Redesigning a minibinder against a hydrocarbon binding protein from Agrilactobacillus

Target sequence: MSEKLLSQLDDITLGSSFAGITILRDLLLPDLLGKESDTILYWAGKQLAQKMPLPDLAGIQNFFVLVSFGNLTLLKQKGTQYEFELSGEPISQRLAVDPQADFQLETGFIAQQLQQQLGFVAEGISAPEKHAGQIKITIQTDPKDVVTPD

Starting binder, 68 residues: MLSDEEIKKLIVKRMLKSYDIYSSFKESFYKDFVENPEKFEGYEGASEVALLTFEILLDEVEKDIKNN

In silico complex, binder last:
Amino acid sequence: MSEKLLSQLDDITLGSSFAGITILRDLLLPDLLGKESDTILYWAGKQLAQKMPLPDLAGIQNFFVLVSFGNLTLLKQKGTQYEFELSGEPISQRLAVDPQADFQLETGFIAQQLQQQLGFVAEGISAPEKHAGQIKITIQTDPKDVVTPD
Amino acid sequence: MLSDEEIKKLIVKRMLKSYDIYSSFKESFYKDFVENPEKFEGYEGASEVALLTFEILLDEVEKDIKNN
Repeated sequence: MSEKLLSQLDDITLGSSFAGITILRDLLLPDLLGKESDTILYWAGKQLAQKMPLPDLAGIQNFFVLVSFGNLTLLKQKGTQYEFELSGEPISQRLAVDPQADFQLETGFIAQQLQQQLGFVAEGISAPEKHAGQIKITIQTDPKDVVTPD
Repeated sequence: MLSDEEIKKLIVKRMLKSYDIYSSFKESFYKDFVENPEKFEGYEGASEVALLTFEILLDEVEKDIKNN
């Protein structure tokens, strides 16, 4: 995204809150952050979770609805691995704007929330699902890697 | 896997040259969110998360500016 487009975003963003959020997240940040976008946004998601700790999985799911991250569903837990599905209109809207949209912010947020809730290191990845408009998020925890409480 | 410090350096690398534009955008968004809440009906949570995310990134750039 060129510097000309960056200077124009101020006018566009102030015209509509939903359009501004979409432009910022789906157009501006990926272009600005470039190839480091997935790494930086994953980290930013962890920072968000540190600022907004949630008590349990239901808290995470309710937060996702509140902030238009989408509908988060736990599909399966295989021992230390959690498989989530992220779906709904927010997902369809982001993919309509950018078919290559990443979900690293959400993935980092979930990983950090689970880490805080469980007391073990947790890391995550996201990938498109078989069905259009759905994202699979896999969080792997490591009970041998205990996190020291604040 | 990159360390926190390596990631902070990447943030600065990508955002430093346009810091004034991004900082101005964040301030305008925040002002509009506070002063014109009817524009954000139904999107209050999403707006707060967007602002906080942008603030997290800009804070790393601001720290670099102050240290250099």

The site is largely helical and hydrophobic. The binder's first helix lies against target Leu33, Glu36, Ile40 and Trp43, its second meets Leu24, Leu28 and Leu32, and its third reaches Leu48, Lys51, Val67 and Phe69. All structures and binding effects here are computed predictions, not experimental measurements.

Round 1 puts aspartate in place of Arg14, lysine in place of Tyr43 and leucine in place of Ala50. Arg14 makes a salt bridge with target Glu36 and a hydrogen bond to the Leu33 backbone, Tyr43 rests on target Phe18, and Ala50 grazes target Leu24. The set is predicted to be neutral and is dropped. Leu50 reaches target Ile21, Leu24 and Arg25, but Asp14 loses the hydrogen bond and brings a like charge near Glu36, so gains and losses may cancel.

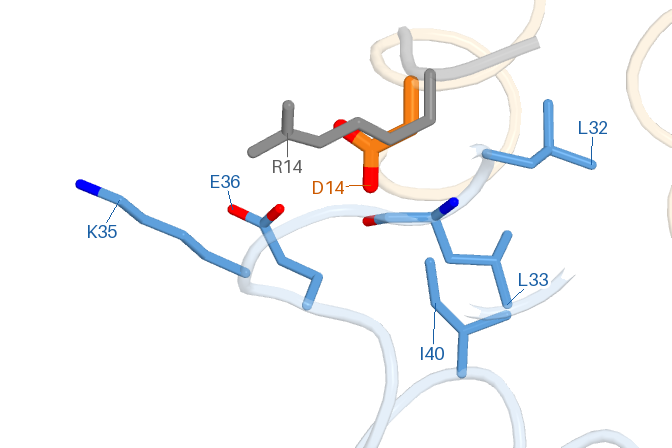
Aspartate in place of Arg14 near target Leu33 and Glu36, with the old side chain gray, the new one orange and target residues blue. These views use one predicted model apiece and draw its polar contacts as dashes; the text follows the consensus of the predictions, so the two can differ.

Round 2 tries leucine in place of Ile11, which packs against target Ile40 and Trp43. The mutation is predicted to be deleterious. Leu11 keeps Ile40 but loses Trp43. The two side chains are the same size, so where the chain branches probably matters here.

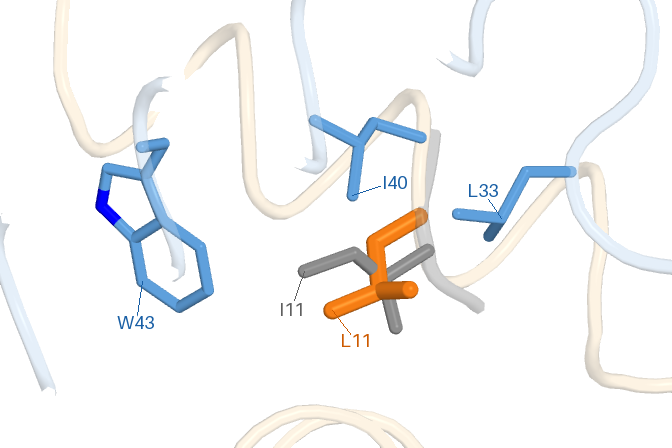
Leucine in place of Ile11, with target Leu33, Ile40 and Trp43.

Round 3 tests only leucine in place of Ala50, whose methyl group scarcely reaches target Leu24. This is predicted to be beneficial, and it becomes the running best. Leu50 packs against Leu24, likely filling hydrophobic space that alanine leaves open. The gain comes even though binder Arg14 loses its salt bridge, and it suggests that the other mutations of round 1 together carry a cost.

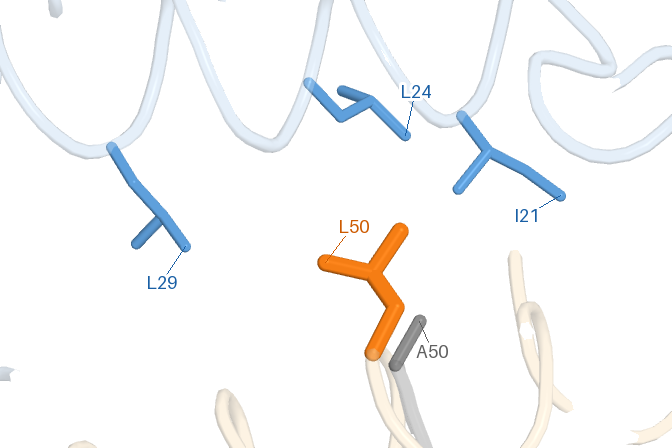
Leucine in place of Ala50, with target Ile21, Leu24 and Leu29.

Round 4 combines isoleucine in place of Ser18, threonine in place of Ile21 and arginine in place of Lys39. Ser18 hydrogen bonds to target Glu3, binder Ile21 leans on target Leu6, and Lys39 brushes target Ser16 and Ser17. Together they are predicted to be deleterious. Ile18 touches target Glu3 and Leu32 without the hydrogen bond, and Thr21 offers Leu6 a more polar partner. Either could explain the loss.

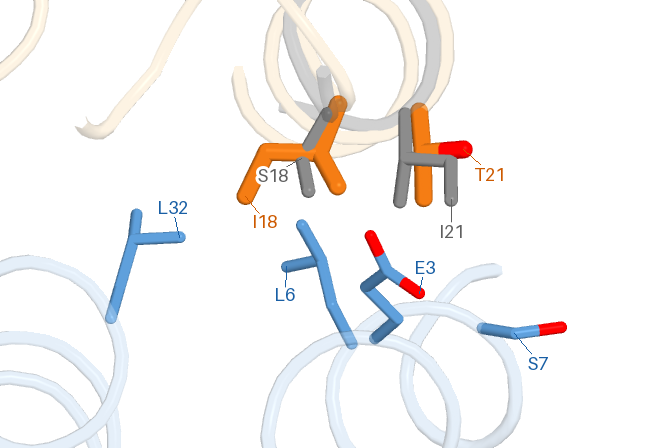
Isoleucine in place of Ser18 and threonine in place of Ile21, with target Glu3, Leu6 and Leu32.

Round 5 has methionine in place of Leu52, which sits against target Leu48 and Met52. The predicted effect is neutral, so leucine stays. The longer side chain keeps both partners and adds target Lys51, but either hydrophobic residue seems to serve.

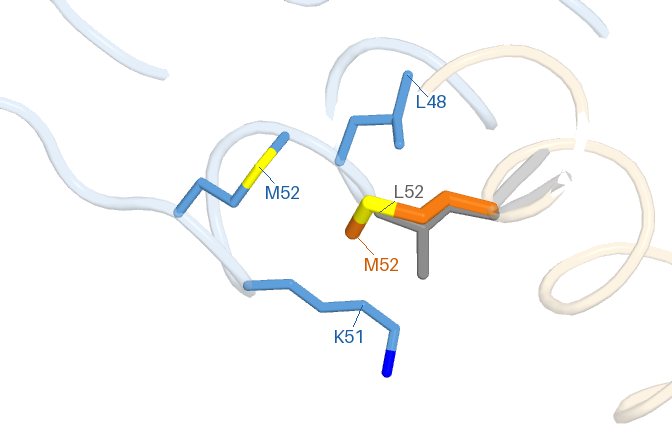
Methionine in place of Leu52, with target Leu48, Lys51 and Met52.

Round 6 brings valine in place of Ile7, methionine in place of Ile11 and tyrosine in place of Phe25. Ile7 touches target Thr39 and Trp43, Ile11 touches target Ile40 and Trp43, and Phe25 lies on target Leu6 and Leu24. The combination is predicted to be strongly deleterious. Val7 and Met11 keep the old partners, while Tyr25 trades Leu6 for Leu28 and hydrogen bonds to target Thr13. The contacts hardly explain so large a drop, though round 2 makes position 11 a suspect.

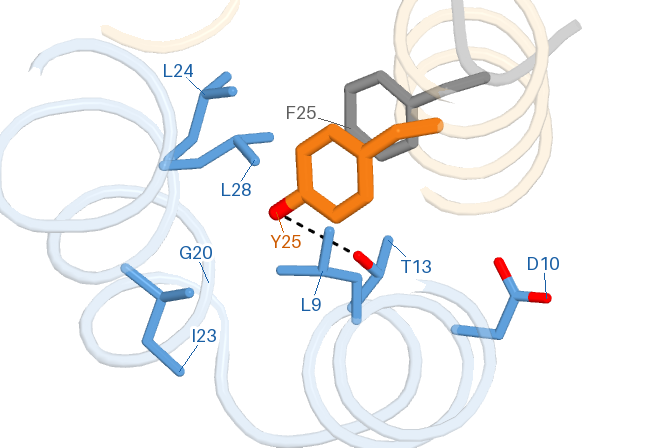
Tyrosine in place of Phe25, with target Thr13, Leu24 and Leu28.

Round 7 pairs isoleucine in place of Phe25 with methionine in place of Leu52. The phenylalanine contacts target Leu6 and Leu24, and the leucine target Leu48 and Met52. The pair is predicted to be beneficial, and both join the running best. Ile25 settles on target Leu28, binder Met52 again reaches target Lys51, and binder Arg14 regains its salt bridge. Since methionine alone is neutral, the gain likely comes from a better fit of the smaller Ile25, alone or in concert with it.

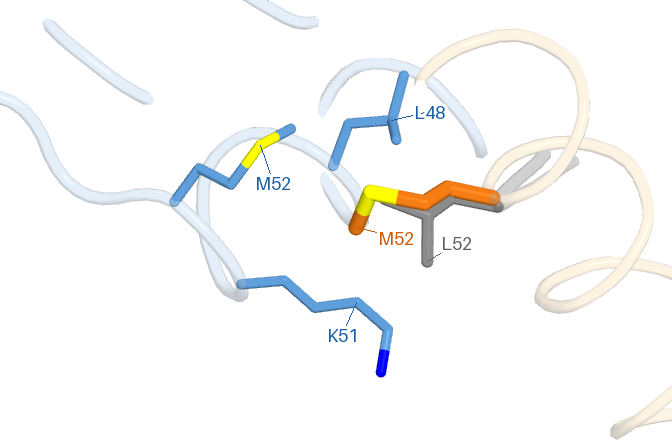
Methionine in place of Leu52, shown with target Leu48, Lys51 and Met52.

Round 8 changes the third helix, with aspartate in place of Ser47, threonine in place of Met52 and threonine in place of Phe54. Ser47 skims target Ile21, binder Met52 covers target Leu48, Lys51 and Met52, and Phe54 meets target Leu29. These are predicted to be strongly deleterious. Thr52 retains only Leu48, Thr54 has no lasting target contact, and Asp47 stays marginal. Lost hydrophobic packing is the likely cause, though the mutations cannot be separated.

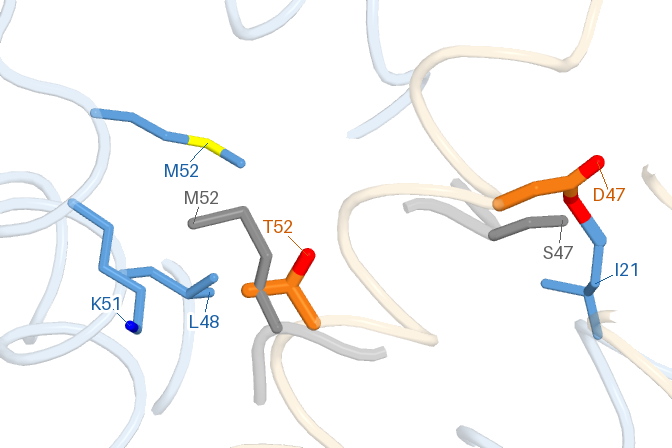
Threonine in place of Met52 and aspartate in place of Ser47, with target Ile21, Leu48, Lys51 and Met52.

Round 9 puts histidine in place of Arg14, which bonds to the target's Leu33 backbone and pairs with Glu36. It is predicted to be neutral, and arginine remains. His14 preserves the backbone bond and replaces the salt bridge with a hydrogen bond, so a full positive charge appears dispensable.

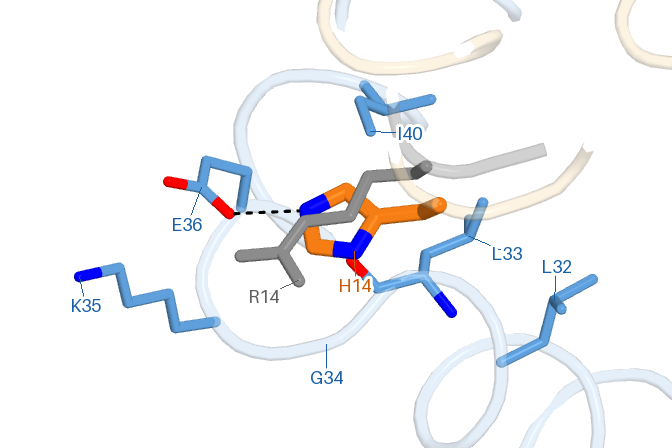
Histidine in place of Arg14, with target Leu33 and Glu36.

Round 10 repeats histidine in place of Arg14, the partner of target Leu33 and Glu36, and adds glutamate in place of Asp32 and tyrosine in place of Asp64. Neither aspartate has a stable target contact. The prediction is again neutral, and none is kept. His14 bonds as before, Glu32 reaches target Leu14 to no evident benefit, and Tyr64 stays off the interface.

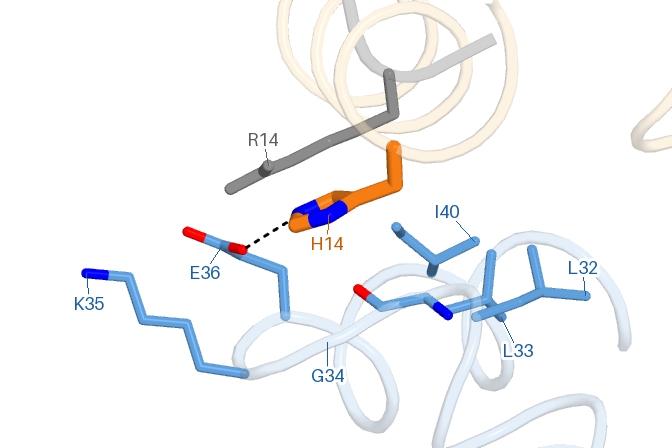
Histidine in place of Arg14, with target Leu32, Leu33 and Glu36.

Round 11 tries phenylalanine in place of Ile11, against target Ile40 and Trp43. This is predicted to be deleterious. The ring keeps both partners, but binder Ile7 loses target Thr39, and binder Arg14 loses its salt bridge and backbone hydrogen bond. The extra bulk may nudge the first helix out of position.

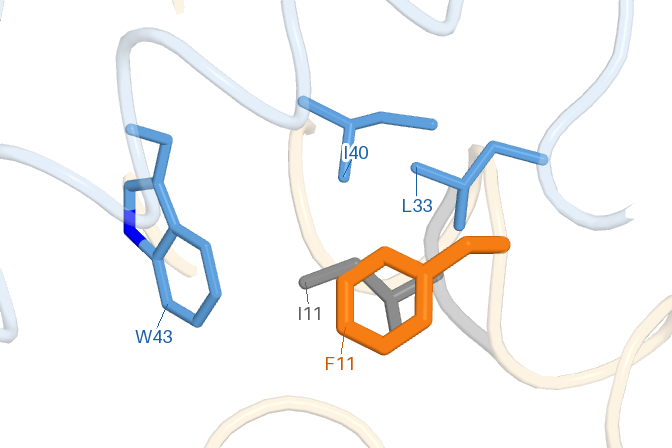
Phenylalanine in place of Ile11, with target Leu33, Ile40 and Trp43.

Round 12 has alanine in place of Ser47, which only grazes target Ile21, and methionine in place of Ile65, which makes no consistent target contact. The pair is predicted to be neutral and is left behind. The contacts are unchanged, as might be expected for positions at or beyond the rim.

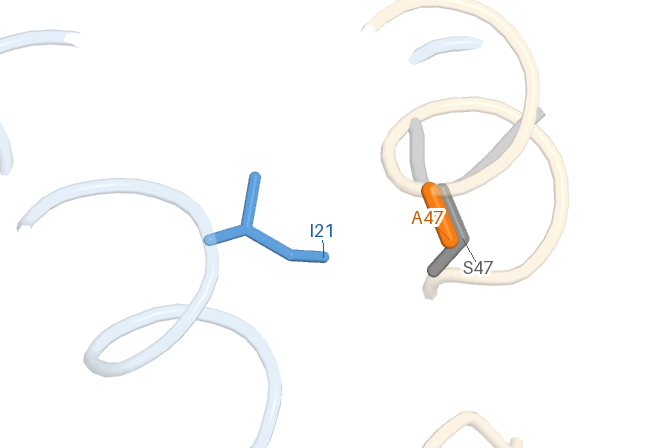
Alanine in place of Ser47, with target Ile21.

Round 13 introduces serine in place of Asp4, isoleucine in place of Tyr22 and valine in place of Ile56. Asp4 hydrogen bonds to target Trp43, Tyr22 rests on target Leu32, and Ile56 contacts target Trp43, Gln47, Leu48 and Lys51. The set is predicted to be beneficial, and all three enter the running best. Ser4 and Ile22 keep the old partners, while Val56 exchanges Leu48 for Ala44. Binder Ile7 and Phe54 also pick up target Ile40 and Leu24, respectively. Smaller side chains may let the helices seat more closely, but no single mutation can take the credit.

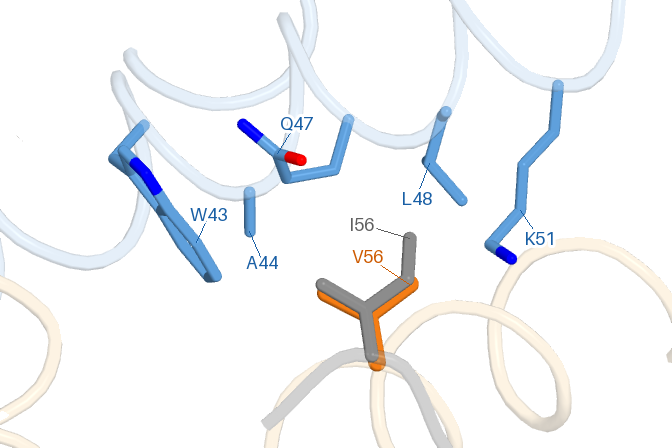
Valine in place of Ile56, with target Trp43, Ala44, Gln47, Leu48 and Lys51.

Round 14 uses lysine in place of Tyr43, proline in place of Gly45 and isoleucine in place of Thr53. Tyr43 lies on target Phe18 and Ile21. Gly45 lightly touches target Leu66 and Val67, as Thr53 does target Leu29, Leu48 and Leu105. The overall effect is predicted to be neutral, so the running best stands. Pro45 packs against Leu66 and Val67, and Ile53 against Leu48 and Leu105, but Lys43 gives up Phe18, which may offset them.

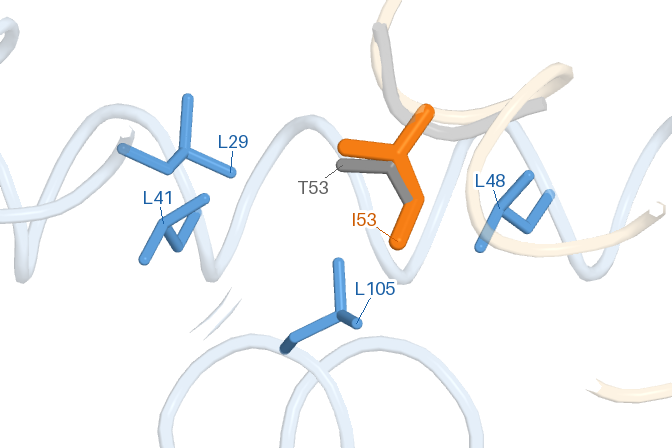
Isoleucine in place of Thr53, with target Leu29, Leu48 and Leu105.

Round 15 places tyrosine in place of Glu60, which packs against target Trp43. On its own, this mutation is predicted to be strongly deleterious. Tyr60 hardly touches the tryptophan, and binder Ser4 and Lys8 lose their contacts with it too. The bulky ring probably disrupts the way the first and third helices jointly hold Trp43.

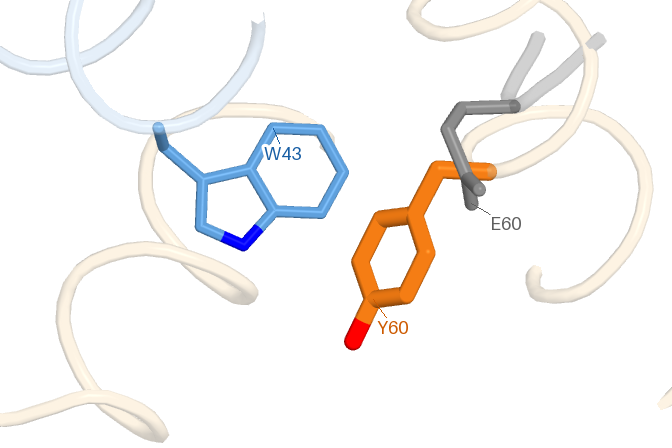
Tyrosine in place of Glu60, with target Trp43.

Round 16 takes valine in place of Ile7, which touches target Thr39, Ile40 and Trp43, and phenylalanine in place of Tyr43, which touches target Phe18 and Ile21. They are predicted to be neutral and are not adopted. Val7 loses Thr39, which binder Leu2 picks up, and Phe43 holds only Phe18. Both positions seem to tolerate modest trimming.

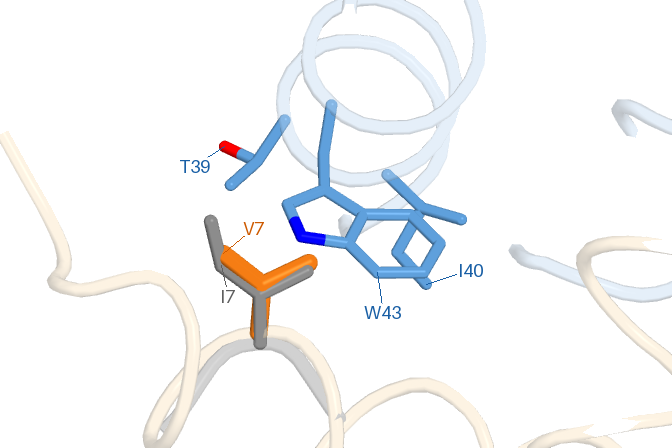
Valine in place of Ile7, with target Thr39, Ile40 and Trp43.

Round 17 combines aspartate in place of Ser18, valine in place of Ile21 and isoleucine in place of Leu50. Ser18 now just brushes target Leu6, binder Ile21 packs against that leucine, and Leu50 meets target Ile21, Leu24 and Arg25. The result is predicted to be neutral. Asp18 and Val21 both contact Leu6, and Ile50 keeps Leu24 and Arg25, so enough packing probably survives.

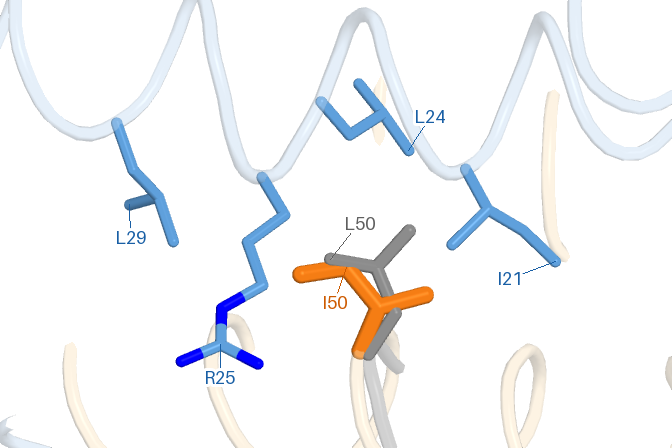
Isoleucine in place of Leu50, with target Ile21, Leu24 and Arg25.

The best design overall is the one from round 13: MLSSEEIKKLIVKRMLKSYDIISSIKESFYKDFVENPEKFEGYEGASEVLLMTFEVLLDEVEKDIKNN

It carries Ser4, Ile22, Ile25, Leu50, Met52 and Val56. It is predicted to bind far better than the start, and its modelled interface is a confident one.

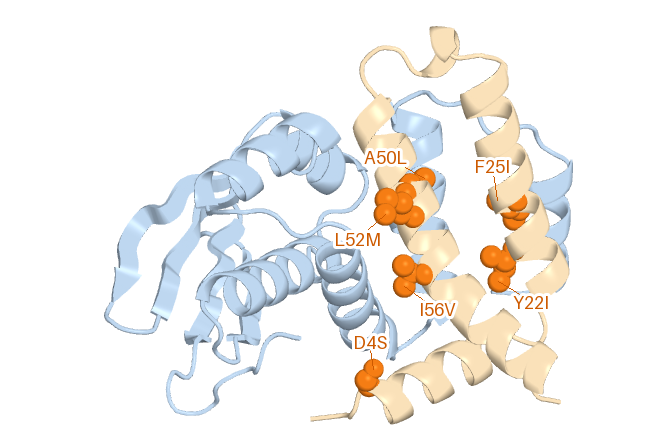
The final complex, with the target pale blue, the binder pale orange and side chains that differ from the start as orange spheres.

For this target, the predictions favor hydrophobic side chains sized to fit. Target Trp43 is held by binder Ser4, Ile7, Lys8, Ile11, Val56 and Glu60. Keep isoleucine at 11, where leucine and phenylalanine both fare worse, and avoid tyrosine at 60. Position 14 suits a hydrogen bond donor, arginine or histidine, facing the target's Leu33 backbone, while an acid there would sit near Glu36.

Along the target's stretch from Ile21 to Leu33, the predictions favor leucine or isoleucine at binder position 50, isoleucine at 22 and 25, and phenylalanine at 54, although only Leu50 shows a gain by itself. Leucine or methionine suits position 52, beside target Leu48, and binder Val49 covers target Phe63, Val67 and Phe69. Be wary of more polar residues at binder positions 21, 25, 52 and 54, which appear only in combinations predicted to weaken binding, and expect little from an added contact unless the neighboring ones survive.